Nanobody designs against a DUF4828 protein

Target, an Enterococcus DUF4828 domain-containing protein: MKKRISYLIGMSLLTLLGGVAVQKRQQKKQEKASDVTIYVRTWYFQDQLQQKHQLTVLPEYTLVLDQQPIQATLIELNAQKFVVRDQYGYHLVLTNQSPMTFYDEAEDISYVLSKKEQ

Starting nanobody, numbered sequentially along the chain: ELQLVESGGGLVQAGGSLTVSCAASGFTISSYLMGWSRQAPGKERELVAMINRGGNIEYADTVEGRFTISRDNAKNTLYLQMNSLKPEDTAMYYCVATLVTISGDIINISAYWGQGTQVTVSG

The two are predicted to dock like this:
């Protein structure tokens, strides 16, 4: 549970959007941004002892596990996965599939995520 | 400059209703993932409701069926209609706006929060 968070790039960074003048490219960027919002919510899972847990992805793409914010650095964010690396160097991976899964590299365990507490 | 200003909070009896509003300036809310979060004393922020750019809506399990998120693009304003309020809904309610842009290997996440509006449910 020693996992850490996050970054936030603030105001006035809209200039980084880059104006490559291809409509297909801008549509692709918009589609990727829309696809990546699927991670942002509270997720529920059970551990190997069938204890219930909550994993919240906040709107700034930071993680809170059972009321404990995780200090981590963003590694990857796309329609297929959301990956952070915690302060100890371990990866936490949400993989967009049915069902969504959560891999904890420190424990080498994958959990099935649910939108509803069971 | 991006600004989110929440309003409409107050004291309400259990079982009552309340609508909170979030007026946005400096950006167009339809281009952002918009949402409401809340924070009760001693707890971390909890996501309440979100509406993405395509109009898809997600609710927290604890509020689904009681709360309704909506946006008025002409007024650039986000709303949360809260019905059947319970004491456990007592919290500071924050409007949030998020934009993610991905260009090759560069990921930019911009998230903005308002100052919040207090909702207190008694009884």
């Amino acid at each position: 549970m020693k996992k850490r968070i996050s970054y936030l790039i603030g105001m006035s960074l809209l200039t980084l959007l880059g104006g490559v003048a291809v409509q297909k490219r801008q549509q692709k960027k918009q589609e990727k941004a829309s696809d990546v919002t699927i991670y942002v919510r509270t997720w529920y899972f059970q551990d190997q002892l069938q204890q219930k847990h909550q994993l919240t992805v906040l709107p700034e793409y930071t993680l809170v596990l059972d009321q404990q914010p995780i200090q981590a650095t963003l590694i990857e964010l796309n329609a297929q996965k959301f990956v952070v690396r915690d302060q100890y160097g371990y990866h936490l991976v949400l993989t967009n599939q049915s069902p969504m899964t959560f891999y904890d590299e420190a424990e080498d365990i994958s959990y099935v995520l649910s939108k509803k507490e069971q | 400059e991006l600004q989110l200003v929440e309003s409409g909070g107050g004291l309400v009896q259990a079982g009552g209703s309340l609508t909170v509003s979030c007026a946005a300036s400096g950006f167009t809310i339809s281009s952002y993932l918009m949402g409401w979060s809340r924070q009760a004393p001693g707890k971390e922020r909890e996501l309440v409701a979100m509406i993405n750019r395509g109009g898809n809506i997600e609710y927290a399990d604890t509020v689904e069926g009681r709360f309704t998120i909506s946006r008025d693009n002409a007024k650039n304003t986000l709303y949360l209609q809260m019905n059947s309020l319970k004491p456990e809904d007592t919290a500071m309610y924050y409007c949030v706006a998020t934009l993610v842009t991905i260009s090759g290997d560069i990921i930019n996440i911009s998230a903005y929060w308002g100052q919040g509006t207090q909702v207190t449910v008694s009884g």

All structures and binding outcomes here were predicted by computation, and none was tested experimentally.

1. V100K/Y112F showed a steep decline in predicted affinity from the starting baseline. In CDR3, Val100 had rested against target Val36 and Tyr61, while Tyr112 only grazed target Ser12. No reliable pose emerged. A charge in that hydrophobic contact was a plausible cause, though the edits were not separated. Both were dropped.

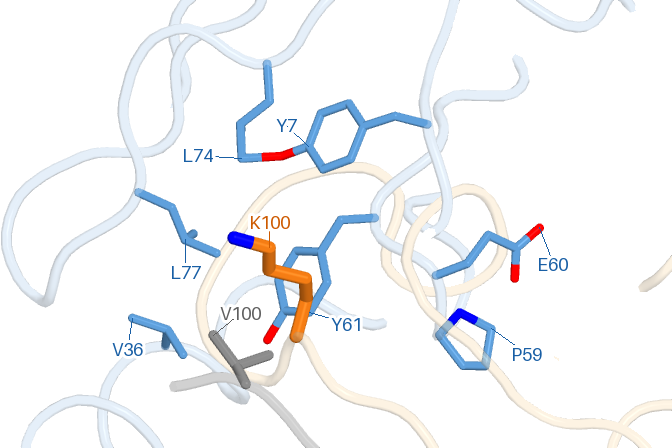
V100K overlaid on the earlier pose, with the old side chain gray, the new one orange, and target residues including Val36, Tyr61 and Leu77 blue. In every panel, a dashed line is a polar contact in that particular model; the discussion ignores those that don't recur across predictions.

2. Binding-wise, T98S was predicted to be an improvement and became the baseline. This CDR3 position kept its hydrogen bond to the backbone of target Pro59 and now also packed against that proline. Losing threonine's methyl may have allowed a closer fit. The pose shifted, and binder Arg45 lost its salt bridge to target Glu60.

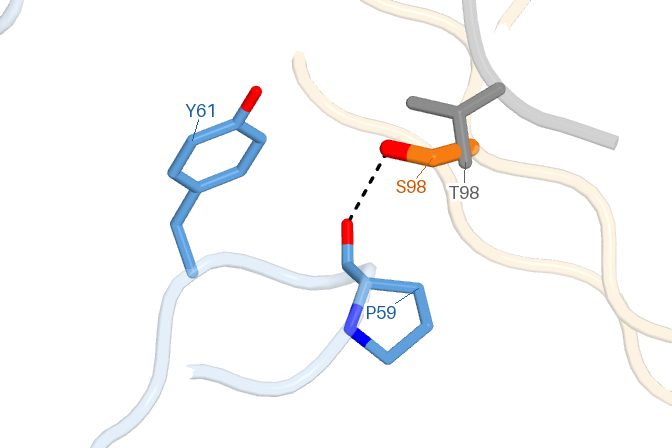
T98S beside target Pro59 and Tyr61.

3. Relative to the baseline, E58Y/N108S was expected to bind far worse and was discarded. CDR2 Glu58 had formed salt bridges with target Arg41 and Lys115, and CDR3 Asn108 had leaned on target Ile9. The design could not be placed with confidence, leaving no new contacts to explain the loss.

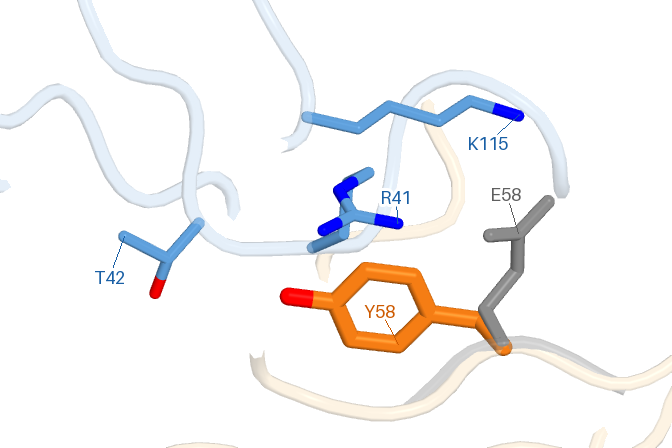
E58Y overlaid on the earlier pose, with target Arg41, Thr42 and Lys115.

4. N108L amounted to a downgrade in modelled binding and was not kept. Where Asn108 had met target Ile9, the leucine only brushed target Leu13 and Lys24 in a shifted pose. It apparently found no snug hydrophobic site, although binder Met50 gained contact with target Val40 and Arg41.

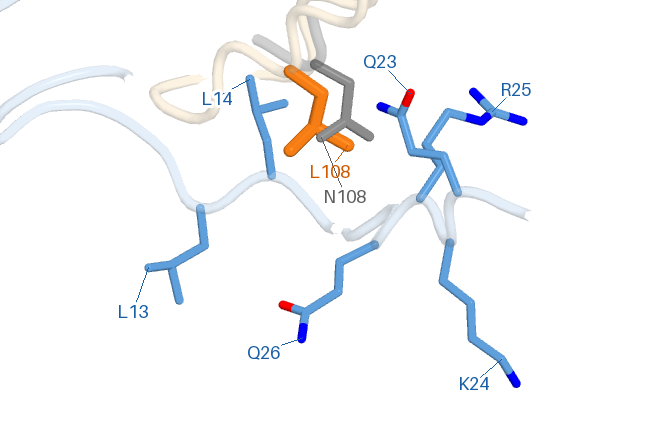
N108L near target Leu13 and Lys24, with the old binder overlaid on the new pose.

5. The predicted interface for E58N/S110N was far worse than the baseline's, and neither edit was retained. The nanobody adopted a different pose, with Asn58 against target Tyr88, Gly89 and Tyr90 in place of the former salt bridges. In CDR3, Ser110 had skimmed target Arg4, Ile5 and Ser6, whereas Asn110 had no lasting partner.

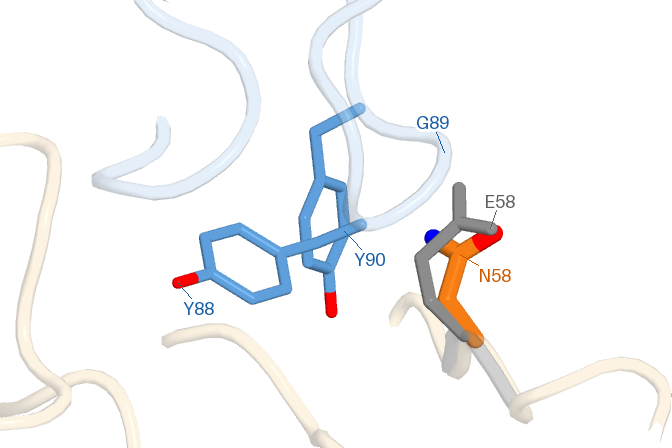
E58N near target Tyr88, Gly89 and Tyr90, with the old binder overlaid on the new pose.

6. E58W/A111E brought a large decline in computed affinity, so the baseline stood. No credible pose was found. Besides removing the Glu58 charge, the design put an acid at CDR3 position 111, where alanine had sat against target Pro59 and Glu60. Crowding or repulsion there may have contributed.

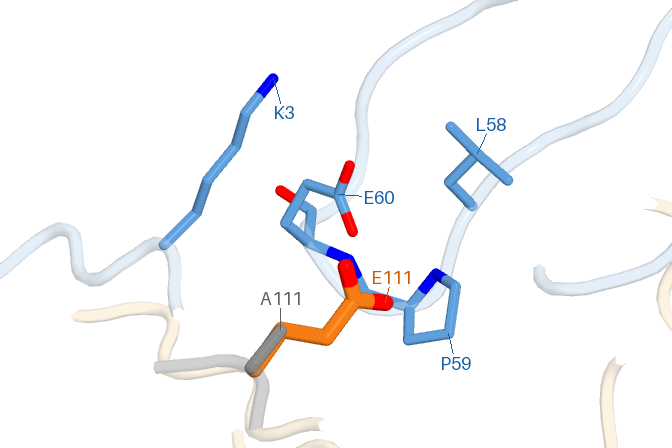
A111E overlaid on the earlier pose, with target Leu58, Pro59 and Glu60.

7. In predicted binding, the I106D/N108S design was improved, and it became the baseline. Both CDR3 positions left target Ile9, with Asp106 lightly touching target Arg4 and Ser108 target Ser6. An acid may suit that basic stretch, but the pose also shifted. Framework Glu44 gained packing with target Val64 and a backbone hydrogen bond to target Gln67, and framework Asp61 gained a salt bridge to target Lys116. Binder Ile107 and Trp113 lost target Leu74 and Pro59, respectively.

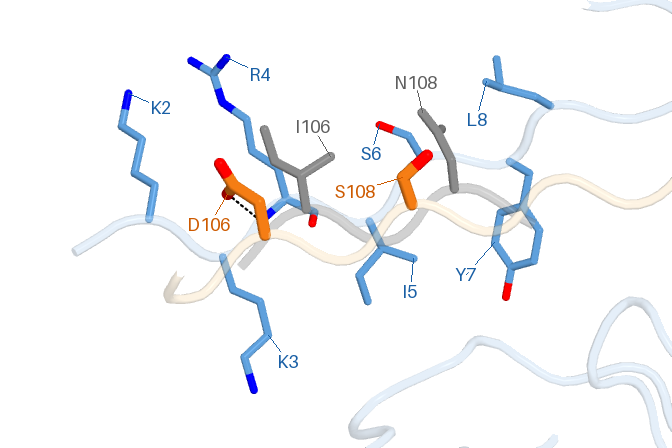
I106D/N108S beside the target stretch from Lys2 to Leu8.

8. Compared with the baseline, Y32F/V100F was predicted to bind much more weakly and was rejected. CDR1 Tyr32 had made no consistent contact, while Val100 had nestled among target Val36, Tyr61 and Leu77. The design had no dependable pose. Phenylalanine may have been too large for that site, though an effect of Y32F was not excluded.

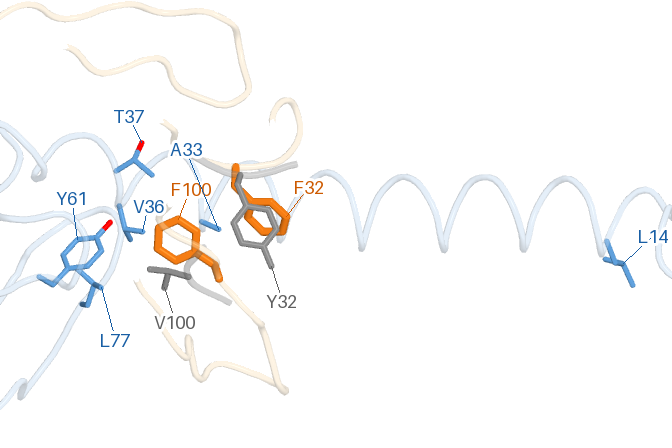
Y32F/V100F with target residues including Val36, Tyr61 and Leu77.

9. D106Q/I107S counted as a downgrade to expected binding and was set aside. Asp106 had grazed target Arg4, and the CDR3 Ile107 backbone had hydrogen-bonded to the backbones of target Arg4 and Ser6. Neither replacement held a stable contact. In the shifted pose, binder Ala111 and Trp113 regained target Pro59, but binder Val100 lost target Leu77 and binder Ile109 lost its backbone bond to target Ser6, suggesting a loosened loop.

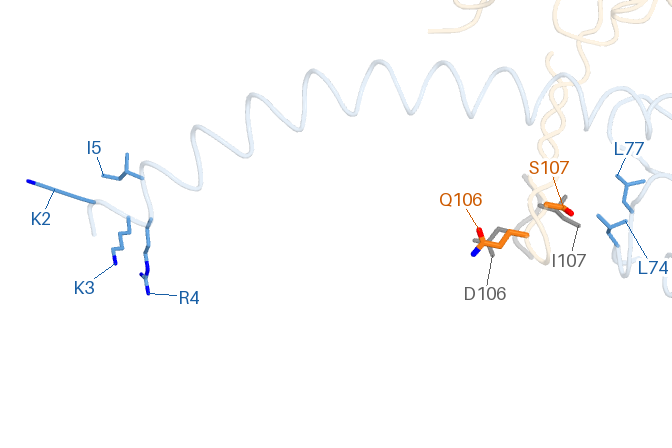
D106Q/I107S with target residues including Arg4, Leu74 and Leu77.

10. For D105W/S108N, the modelled interface was far poorer than that of the baseline, which stayed. CDR3 Asp105 had lain against target Lys3, and Ser108 had brushed target Ser6. No trustworthy pose resulted. Replacing an acid beside lysine with a bulky ring could have hurt, as could restoring Asn108.

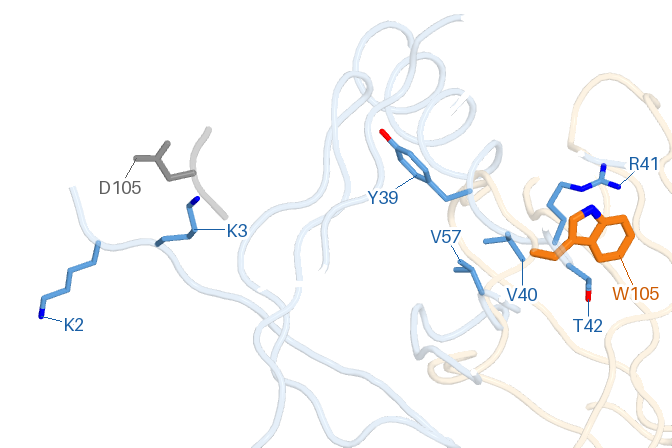
D105W overlaid on the earlier pose, with target residues including Lys2, Lys3 and Arg41.

11. Predicted affinity for V100L/A111K fell sharply from the baseline, and both edits were dropped. Val100 had occupied the hydrophobic site around target Tyr61. Ala111 had touched target Glu60 and made backbone hydrogen bonds with target Leu8 and Gly10. The pose became uncertain. Although lysine could in principle pair with that glutamate, either larger side chain may have lacked room.

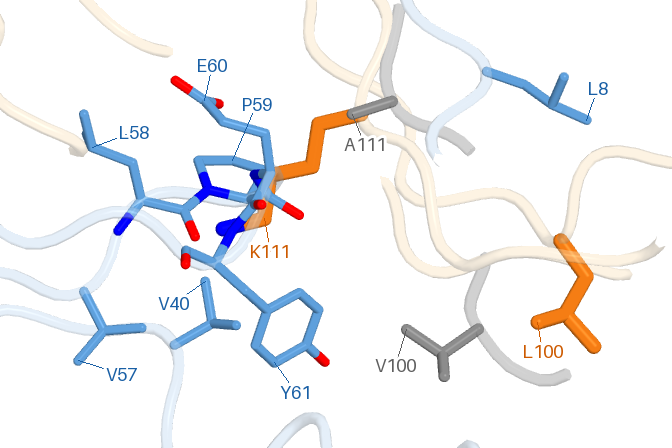
V100L/A111K overlaid on the earlier pose, with target residues including Pro59, Glu60 and Tyr61.

12. Binding-wise, R53S/S98Y was predicted to be severely impaired and was not carried forward. CDR2 Arg53 had made only glancing contact with target Gln30 and Ser34, whereas Ser98 had hydrogen-bonded to target Pro59 and fitted against it. No convincing pose remained. Tyrosine's bulk seemed the likelier cause, though it was not tested alone.

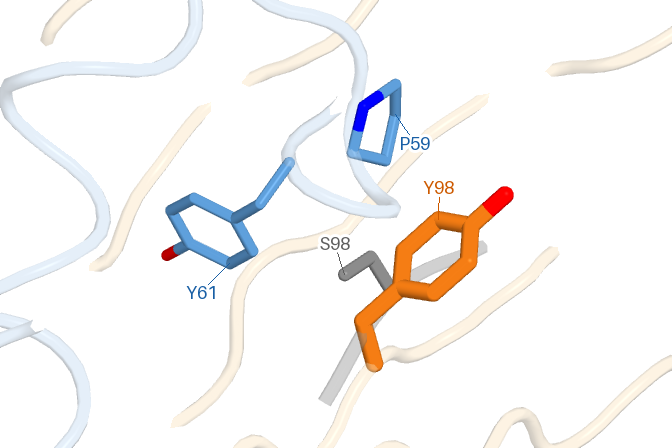
S98Y beside target Pro59 and Tyr61.

13. Relative to the baseline, A111S was expected to bind worse and was discarded. Serine still rested on target Glu60, but the backbone bonds to target Leu8 and Gly10 gave way to hydrogen bonds with the backbone of target Ala21. Together with the glutamate and lysine designs, this suggested a preference for a small, nonpolar side chain.

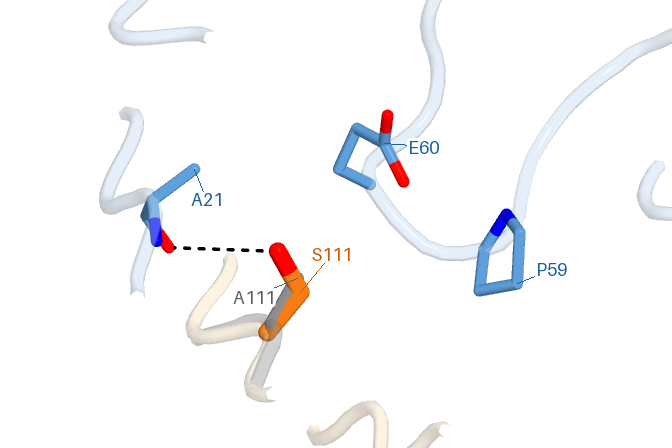
A111S near target Ala21, Pro59 and Glu60, with the old binder overlaid on the new pose.

14. I109A/S110E read as a downgrade to predicted binding, leaving the baseline unchanged. CDR3 Ile109 had contacted target Tyr7, Glu60 and Tyr61, with backbone bonds to target Ser6 and Leu8. Alanine kept only Tyr61, so lost packing plausibly contributed. Position 110 traded a faint contact with target Leu8 for faint ones with Pro59 and Glu60. As the pose moved, binder Ile107 gained target Leu74 and Glu76, while binder Glu44 lost target Val64, Gln67 and Pro69.

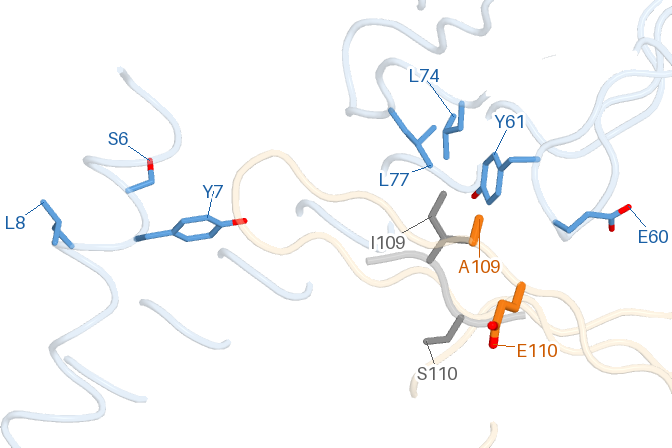
I109A/S110E with target residues including Tyr7, Glu60 and Tyr61.

15. The computed interface for G54N/E58Y was better than the baseline's, and both CDR2 edits were kept. Position 54 had no persistent contact before or after. Tyr58 replaced the salt bridges to target Arg41 and Lys115 with packing against Arg41 and a hydrogen bond to the target Thr42 backbone. Aromatic rings often lie favorably against arginine, which may have helped. The pose shifted: binder Asn52 gained a hydrogen bond to target Thr37 and binder Met50 reached target Pro59, while binder Glu44 lost target Val64 and Gln67. E58Y had also appeared in design 3, so its value possibly depended on the accompanying sequence.

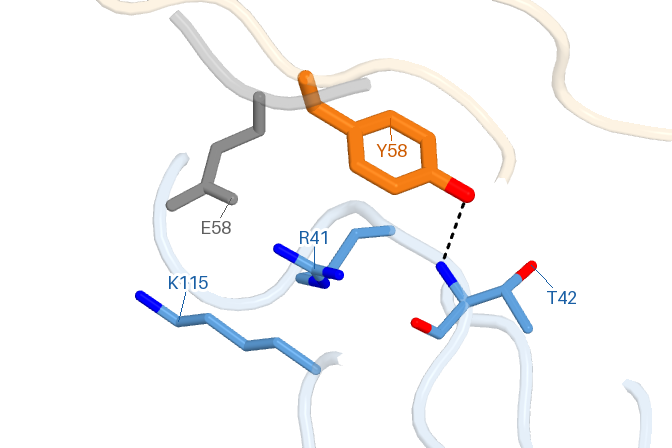
E58Y beside target Arg41, Thr42 and Lys115.

The best design overall carried G54N/E58Y/T98S/I106D/N108S. It was predicted to bind far better than the start, with a confidently modelled interface.

Final sequence: ELQLVESGGGLVQAGGSLTVSCAASGFTISSYLMGWSRQAPGKERELVAMINRNGNIYYADTVEGRFTISRDNAKNTLYLQMNSLKPEDTAMYYCVASLVTISGDDISISAYWGQGTQVTVSG

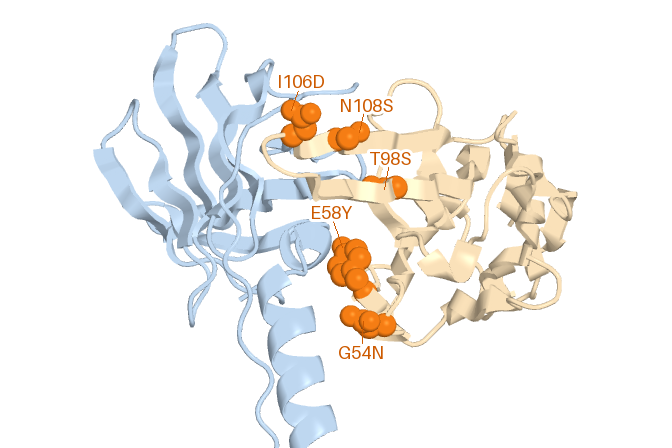
The whole final complex, with the target pale blue, the binder pale orange, and side chains that differ from the start as orange spheres.

The predictions favored a close CDR3 fit around target Pro59, Glu60 and Tyr61. On the binder, this meant a small hydrogen-bonding serine at 98, alanine at 111, a substantial hydrophobic isoleucine at 109, and a compact valine at 100 that also reached target Val36 and Leu77. Acids appeared to suit the target's basic N-terminal stretch, with binder Asp106 ending in a salt bridge to target Arg4.

Around this core, binder Leu33 and Leu47 covered target Val40, and binder Tyr58 lay against target Arg41. Polar binder residues Asn52, Asp61 and Glu64 engaged target Thr37, Tyr44 and Lys116, respectively.

The predictions disfavored designs with larger or charged residues at binder positions 100 and 111, a bulky ring at 98 or 105, leucine at 108, or shortened side chains at 107 and 109. Only T98S, N108L and A111S were tried alone, so the other preferences remained inferences from paired edits.